Nanobody substitutions against a Thermosphaera aggregans Hsp20 protein

The target was an Hsp20/alpha crystallin family protein from Thermosphaera aggregans.

Target sequence: MSFHDVFDRIRKRMRDLMEEFEAEIEEELTQTYSGVIQPLYTVTEYPDRYEVVLDLPYGDLNALSVKISDSTLKIECDLVKEIKFEKWSIHRNVSFKRYKVELKIPFDADISGAVITRDPKKHFIKVVFPKKK

Starting nanobody (VHH), numbered sequentially rather than by an antibody scheme: QVQLVESGGGLVQAGGSLRLSCAASESISSNSAVGWFRQAPGPEREFVATIHWGGGYTYYRNSVKGRFTISRDNAKNTVYLQMNNMKPEDTAVYYCAAGGGIRSDTESLYDYWGQGTQVTVSS

Backbone model:
């Protein structure tokens, strides 16, 4: 994958996020925009485990936070810099500061056996939960 | 506040063995992850191994799997890294890290860090 391909993928994701925020703001009456976005993620079930893969473009993995509370997986990651929408959008000026997502952990997942790894060549992390025996 | 102190570093010939210890100043929570990271001359610290304190589950960097063993002694509040069949590329400052609650190869998920111990493998 060339550098230009990676850059184009990031631009597309930013555009998609901007469209989602614009639609949500138009429907909401007064909520303050916090700069928090939900990352793209995939949950895959295998016979012996669950795998959660999160895509965190622009994420600062040095600021990654992963916590488990009340059978909920909470993941936060600041962006390496605040990302602002284009100034041509005269109706909205919003910026992105961090990713945040909360996911329910299946009841048959063994939380004490969980492991989090990062892909050194890609901007994503993987959370693996073995199933209880 | 937990303080971590590494010991056992030194000079070893290629093919040799060395055992690192990491003593914690306070009891380690059963939900804690404890790991070893290393930094060679160069910009980046790399993951070596991690253990879940309560469960004893381990996870290793691929290049050390089968050669290194991480273990813990609950009574001594200590984590060990047994390094066998050492290679020159294992030369680094080794750091002990604790916290996070979940085993990880990602250093930002560890809250407490030791000052490091030098390990040098001569060819």
């Amino acid at each position: 994958m060339s550098f230009h391909d990676v850059f184009d993928r990031i631009r597309k994701r930013m555009r998609d996020l901007m469209e989602e925020f614009e639609a949500e703001i138009e429907e909401e009456l007064t909520q303050t925009y916090s700069g928090v976005i939900q990352p793209l993620y995939t949950v895959t079930e295998y016979p012996d485990r669950y795998e959660v893969v999160l895509d965190l473009p622009y994420g600062d993995l040095n600021a990654l936070s992963v916590k488990i509370s009340d059978s909920t997986l909470k993941i936060e990651c600041d962006l390496v810099k605040e990302i602002k929408f284009e100034k041509w959008s005269i109706h909205r000026n919003v910026s992105f500061k961090r990713y945040k997502v909360e996911l329910k952990i299946p009841f048959d997942a063994d939380i004490s056996g969980a492991v989090i790894t990062r892909d050194p060549k890609k901007h994503f992390i993987k959370v693996v939960f073995p199933k209880k025996k | 506040q937990v303080q971590l102190v590494e010991s056992g570093g030194g000079l070893v010939q290629a093919g040799g063995s060395l055992r690192l210890s990491c003593a914690a100043s306070e009891s380690i929570s059963s939900n804690s992850a404890v790991g070893w990271f290393r930094q060679a001359p160069g910009p980046e610290r790399e993951f070596v191994a991690t253990i879940h304190w309560g469960g004893g589950y381990t996870y290793y960097r691929n290049s050390v799997k089968g050669r290194f063993t991480i273990s813990r002694d609950n009574a001594k509040n200590t984590v060990y890294l047994q390094m066998n069949n050492m290679k020159p590329e294992d030369t680094a400052v080794y750091y002990c890290a604790a916290g996070g609650g979940i085993r990880s190869d990602t250093e930002s998920l560890y809250d407490y860090w030791g000052q490091g111990t030098q390990v040098t493998v001569s060819s």

All structures and binding effects described here were computed, and none was measured.

The first variant carried D105L in CDR3. Nanobody D105 paired its backbone with that of target I116, lay against T117 and hydrogen-bonded to the backbone of R118. The substitution brought a large loss in predicted affinity, so the starting design remained the parent. No reliable complex was obtained. Leucine has no polar side-chain atoms, and losing the bond to target R118 may have unsettled the loop.

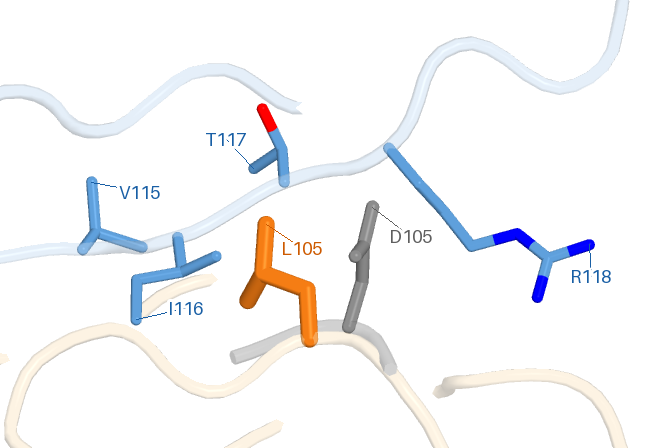
D105L overlaid on the parent's pose, with the old side chain in gray, the new one in orange and target V115, I116, T117 and R118 in blue. In every panel, a dashed line is a polar contact in that particular model; the text goes by what most predictions agree on, which may be fewer bonds.

G55S changed a CDR2 glycine that had no consistent contact with the target. Set against the parent, the variant was a stronger predicted binder, and it became the new parent. The serine only grazed target S112, so direct contact explained little. It may have helped by making the loop less flexible.

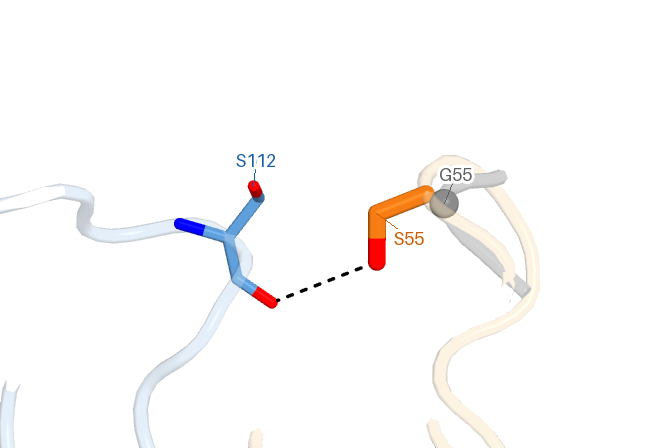
G55S beside target S112.

T106S removed a methyl group from a CDR3 residue that rested on target R118. Given this substitution, the variant was expected to fall short of the parent and was dropped. The serine still met R118, while nanobody Y57 gained contact with target P130 and nanobody L109 lost contact with target V66. The branched threonine may have helped set the course of the loop.

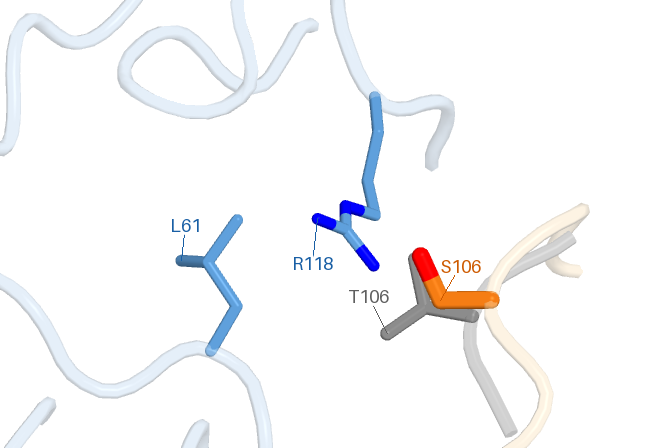
T106S with target L61 and R118.

S104W replaced a CDR3 serine that touched target I116 and hydrogen-bonded to its backbone. In predicted binding, the advantage went to the parent by a wide margin. The variant could not be placed on the target with confidence. A residue so close to the target backbone probably had no room for an indole ring, and the bonding hydroxyl was gone as well.

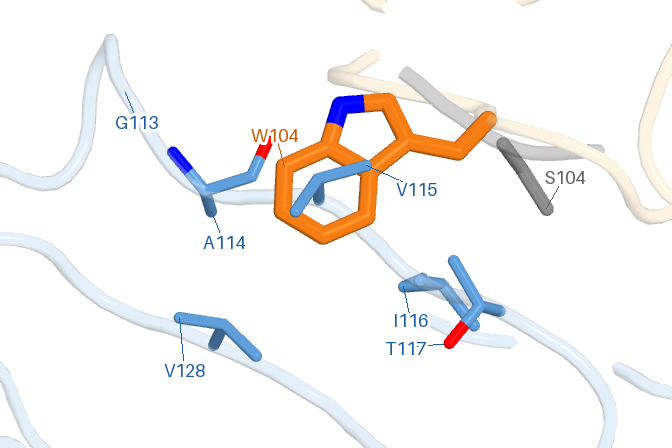
S104W overlaid on the parent's pose, with target G113 through T117 and V128.

L109Y altered the CDR3 leucine that lay across target L64, S65, V66 and I116. In terms of predicted binding, this was a large step backward, and leucine stayed. The model gave no dependable binding arrangement. Tyrosine was likely too long and rigid for this mostly aliphatic patch, where its hydroxyl might also have lacked a partner.

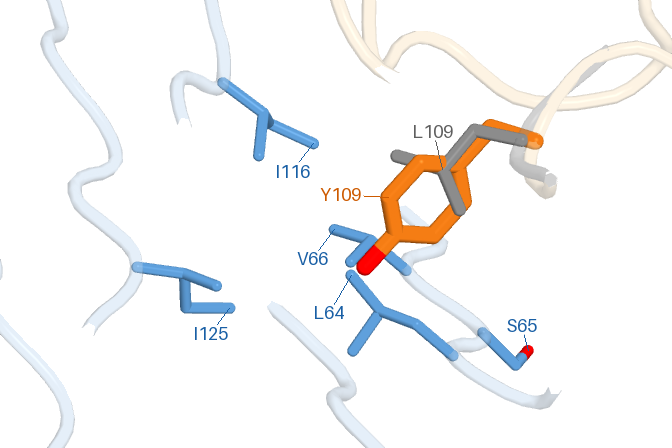
L109Y overlaid on the parent's pose, with target L64, S65, V66, I116 and I125.

Y57F took the hydroxyl off a CDR2 tyrosine that hydrogen-bonded to target D110 and covered S112 and G113. The call was that predicted binding went down, and the parent was kept. Phenylalanine preserved both packing contacts but lost the bond to D110, which suggested that donating a hydrogen bond to the target's carboxylate was a useful part of the tyrosine's role.

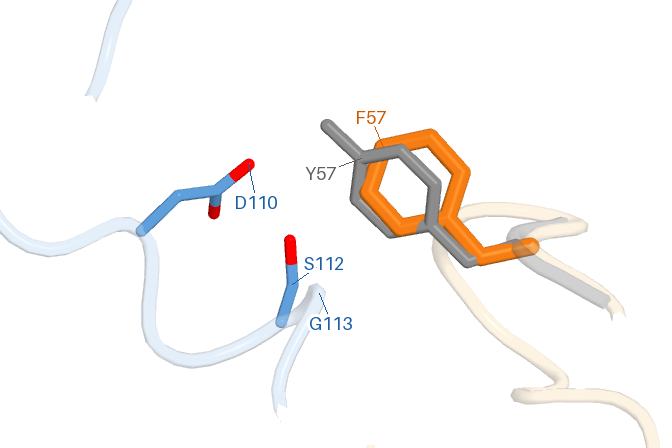
Y57F with target D110, S112 and G113.

S55L replaced the CDR2 serine that lightly brushed target S112. It led to a loss in predicted affinity and was not kept. Leucine made no more of that contact, while nanobody H52 lost its packing against S112 and nanobody Y57 lost its bond to target D110. A branched, nonpolar side chain here apparently disturbed its neighbours and offered nothing in return.

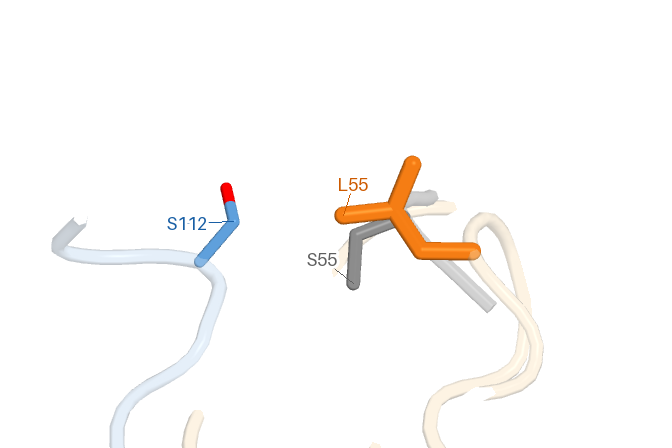
S55L beside target S112.

L109I put an isomer in place of the leucine touching target L64, S65, V66 and I116. Compared with the parent, the variant was an equivalent predicted binder, so leucine was retained. Isoleucine reached only L64 and V66. Nanobody S108 gained a bond to the backbone of target L64, while nanobody I102 lost contact with target I68, and these changes may have offset one another.

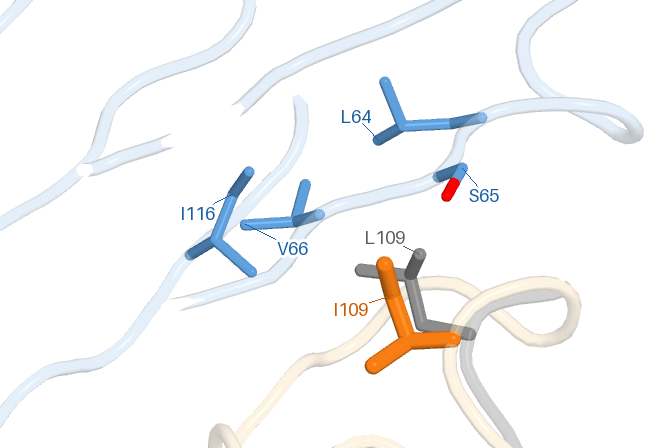
L109I with target L64, S65, V66 and I116.

R103P changed a CDR3 arginine that bonded to the backbone of target G113 and A114, leaned on V115 and paired backbones with I116. With proline, the variant was expected to roughly equal the parent, which stayed in place. Only the I116 pairing survived at this position. Nanobody S55 and Y57 gained packing against target S112 and P130 respectively, and nanobody L109 lost target V66. The arginine side chain therefore seemed replaceable.

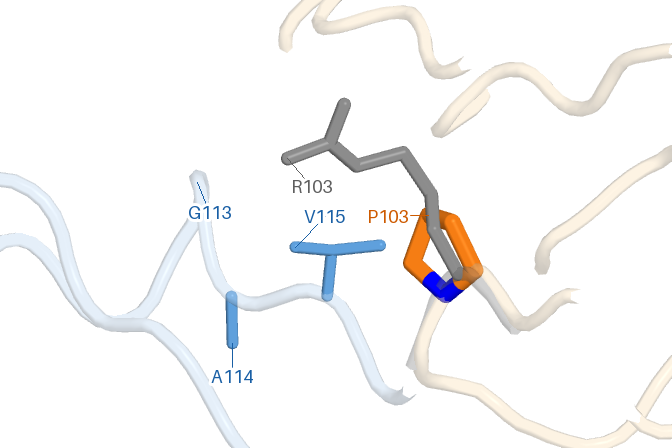
R103P with target G113, A114 and V115.

H52T shortened the CDR2 histidine that sat against target S112. The predicted comparison strongly favored the parent. Threonine made only glancing contact with S112. That change alone hardly accounted for so large a drop, and the ring may also have supported the shape of CDR2.

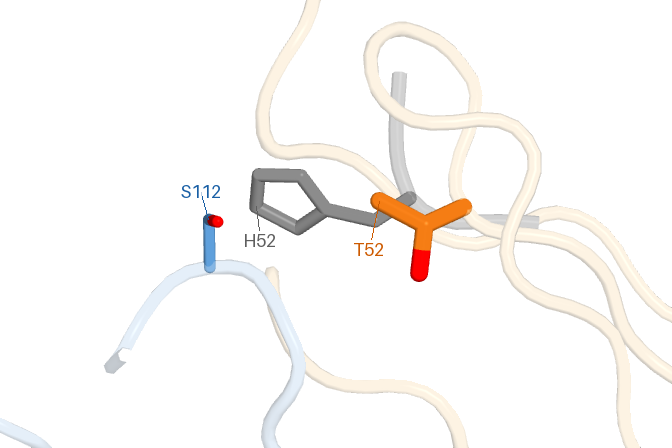
H52T beside target S112.

I102M exchanged the CDR3 isoleucine that contacted target I68, A114, V115 and I116 in the parent. For predicted binding it was neither a gain nor a loss, and it was not adopted. Methionine gave up V115 and picked up target V66, which nanobody L109 no longer touched. This nonpolar surface appeared to accept either aliphatic shape.

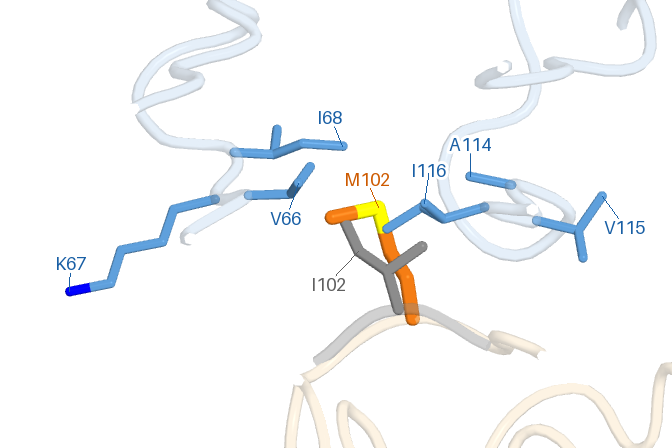
I102M with target V66 through I68 and A114 through I116.

Y59V replaced the CDR2 tyrosine lying over target V115 and T117. The prediction was that binding fell sharply, so tyrosine stayed. No trustworthy pose emerged. Valine is hydrophobic, but it was probably too short to reach the strand that the ring had covered.

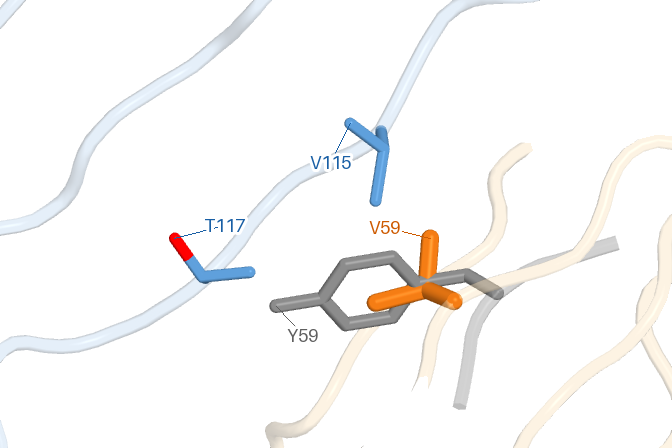
Y59V with target V115 and T117.

G101E added an acidic side chain at a CDR3 position with no persistent target contact. The result was a gain in predicted affinity, and G55S+G101E became the parent. Glutamate lay along target K67 and hydrogen-bonded to the backbone of I68, although nanobody I102 lost target I68 and nanobody L109 lost target I116. The new contacts, perhaps helped by attraction to the positively charged lysine, seemed to outweigh those losses.

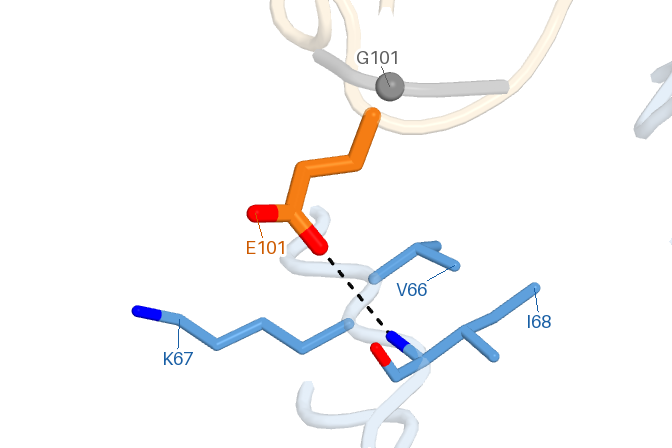
G101E with target V66, K67 and I68.

D105W replaced the aspartate that bonded to the backbone of target I116 and R118 and touched T117. Set against the parent, this variant was a far weaker predicted binder and was discarded. Its position on the target was uncertain. As with leucine, a bulky, largely nonpolar residue probably could not stand in for a compact hydrogen-bond acceptor.

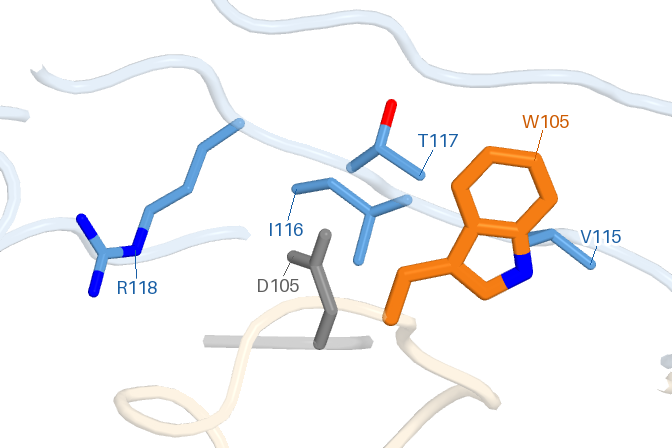
D105W with target V115, I116, T117 and R118.

S55R changed the CDR2 serine, which in this parent hydrogen-bonded to the backbone of target S112. Given arginine, the variant was expected to bind about as well as the parent, and serine was kept. Arginine also formed a hydrogen bond to S112. Taken with the leucine result, this suggested that polarity mattered more here than size.

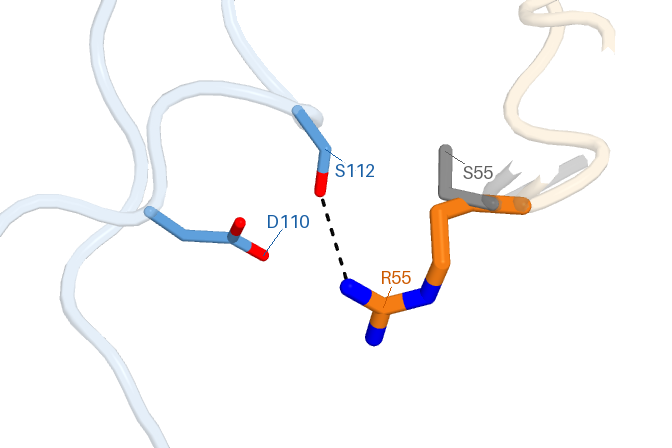
S55R with target D110 and S112.

Y59Q put an amide in place of the ring that covered target V115 and T117. In predicted binding, the advantage lay with the parent. Glutamine held on to V115 alone, and nanobody R103 lost its bond to the backbone of target A114. It may have reached farther than valine while still lacking the broad face needed to span both strand residues.

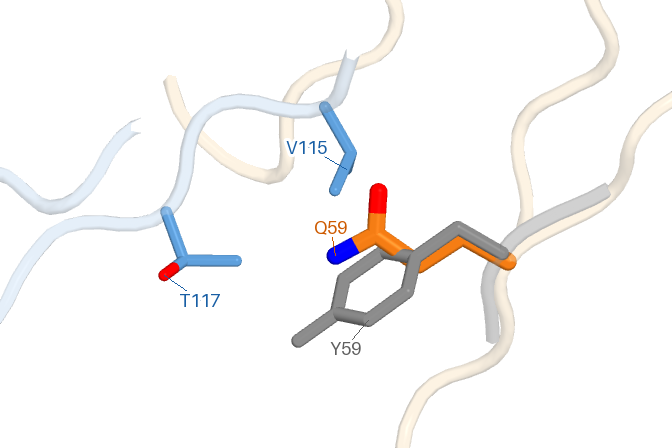
Y59Q with target V115 and T117.

R103M removed the charge from the residue that bonded to the backbone of target G113, A114 and I116 and rested on V115. In terms of predicted binding it was an improvement, and G55S+G101E+R103M became the parent. Methionine kept the I116 backbone pairing and packed against G113 and V115. Nanobody Y57 gained target P130, while nanobody E101 lost its bond to target I68. A flexible, neutral chain may have filled the site without the cost of partly burying a charge.

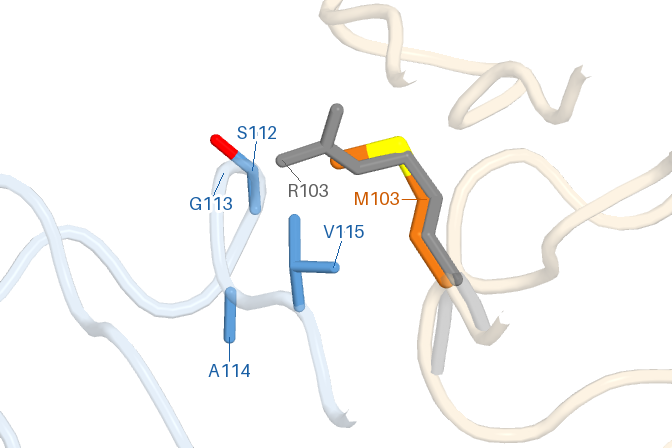
R103M with target S112, G113, A114 and V115.

M103F replaced that methionine, which lay on target G113 and V115 and paired backbones with I116. The call was that predicted binding dropped steeply, and methionine was retained. The variant had no convincing modelled complex. Since arginine, proline and methionine were all accommodated, the likely problem was a broad, rigid ring that could not bend away from the target.

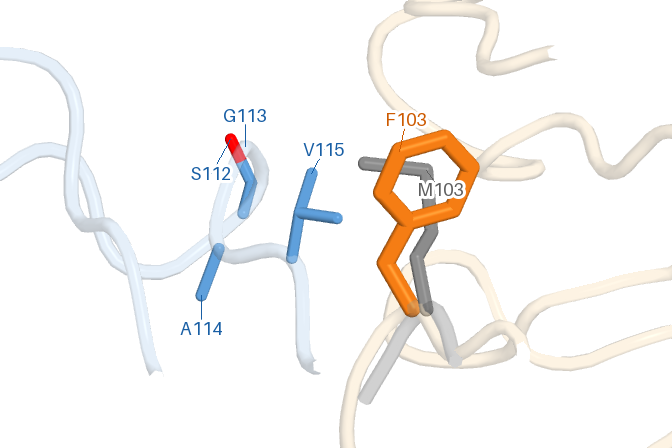
M103F with target S112, G113, A114 and V115.

The best design overall was G55S+G101E+R103M. It was predicted to bind far better than the starting nanobody, and its interface was modelled with confidence.

Final sequence: QVQLVESGGGLVQAGGSLRLSCAASESISSNSAVGWFRQAPGPEREFVATIHWGSGYTYYRNSVKGRFTISRDNAKNTVYLQMNNMKPEDTAVYYCAAGGEIMSDTESLYDYWGQGTQVTVSS

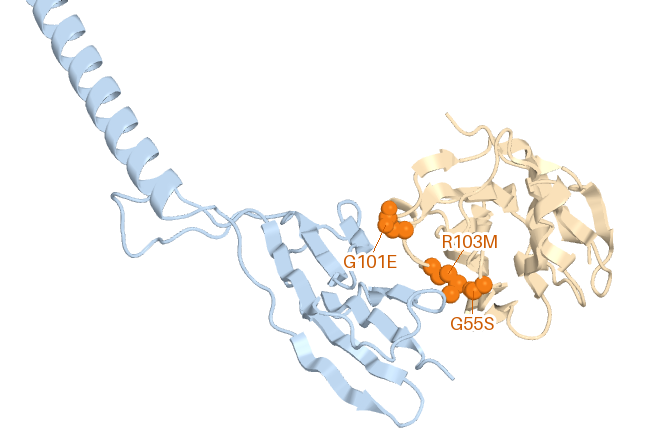
The whole final complex, with the target in pale blue, the nanobody in pale orange and the side chains of G55S+G101E+R103M as orange spheres.

The predictions favored a CDR3 running along the target's V115 to R118 strand, with nanobody positions 103 and 105 pairing backbones with target I116. In that loop they preferred flexible methionine at 103, compact polar S104 and D105, and threonine over serine at 106. Aliphatic residues at 102 (isoleucine or methionine) and 109 (leucine or isoleucine) suited the nonpolar surface around target L64, V66 and I116, and glutamate at 101 suited target K67.

In CDR2, the predictions favored H52 and a polar residue at 55 beside target S112, the Y57 hydroxyl for target D110, and the Y59 ring over target V115 and T117. They argued against replacing the rings at nanobody positions 52 and 59 with smaller side chains, and against leucine at 55 or 105. Every aromatic substitution tried in CDR3, at 103, 104, 105 and 109, brought a large predicted loss of binding.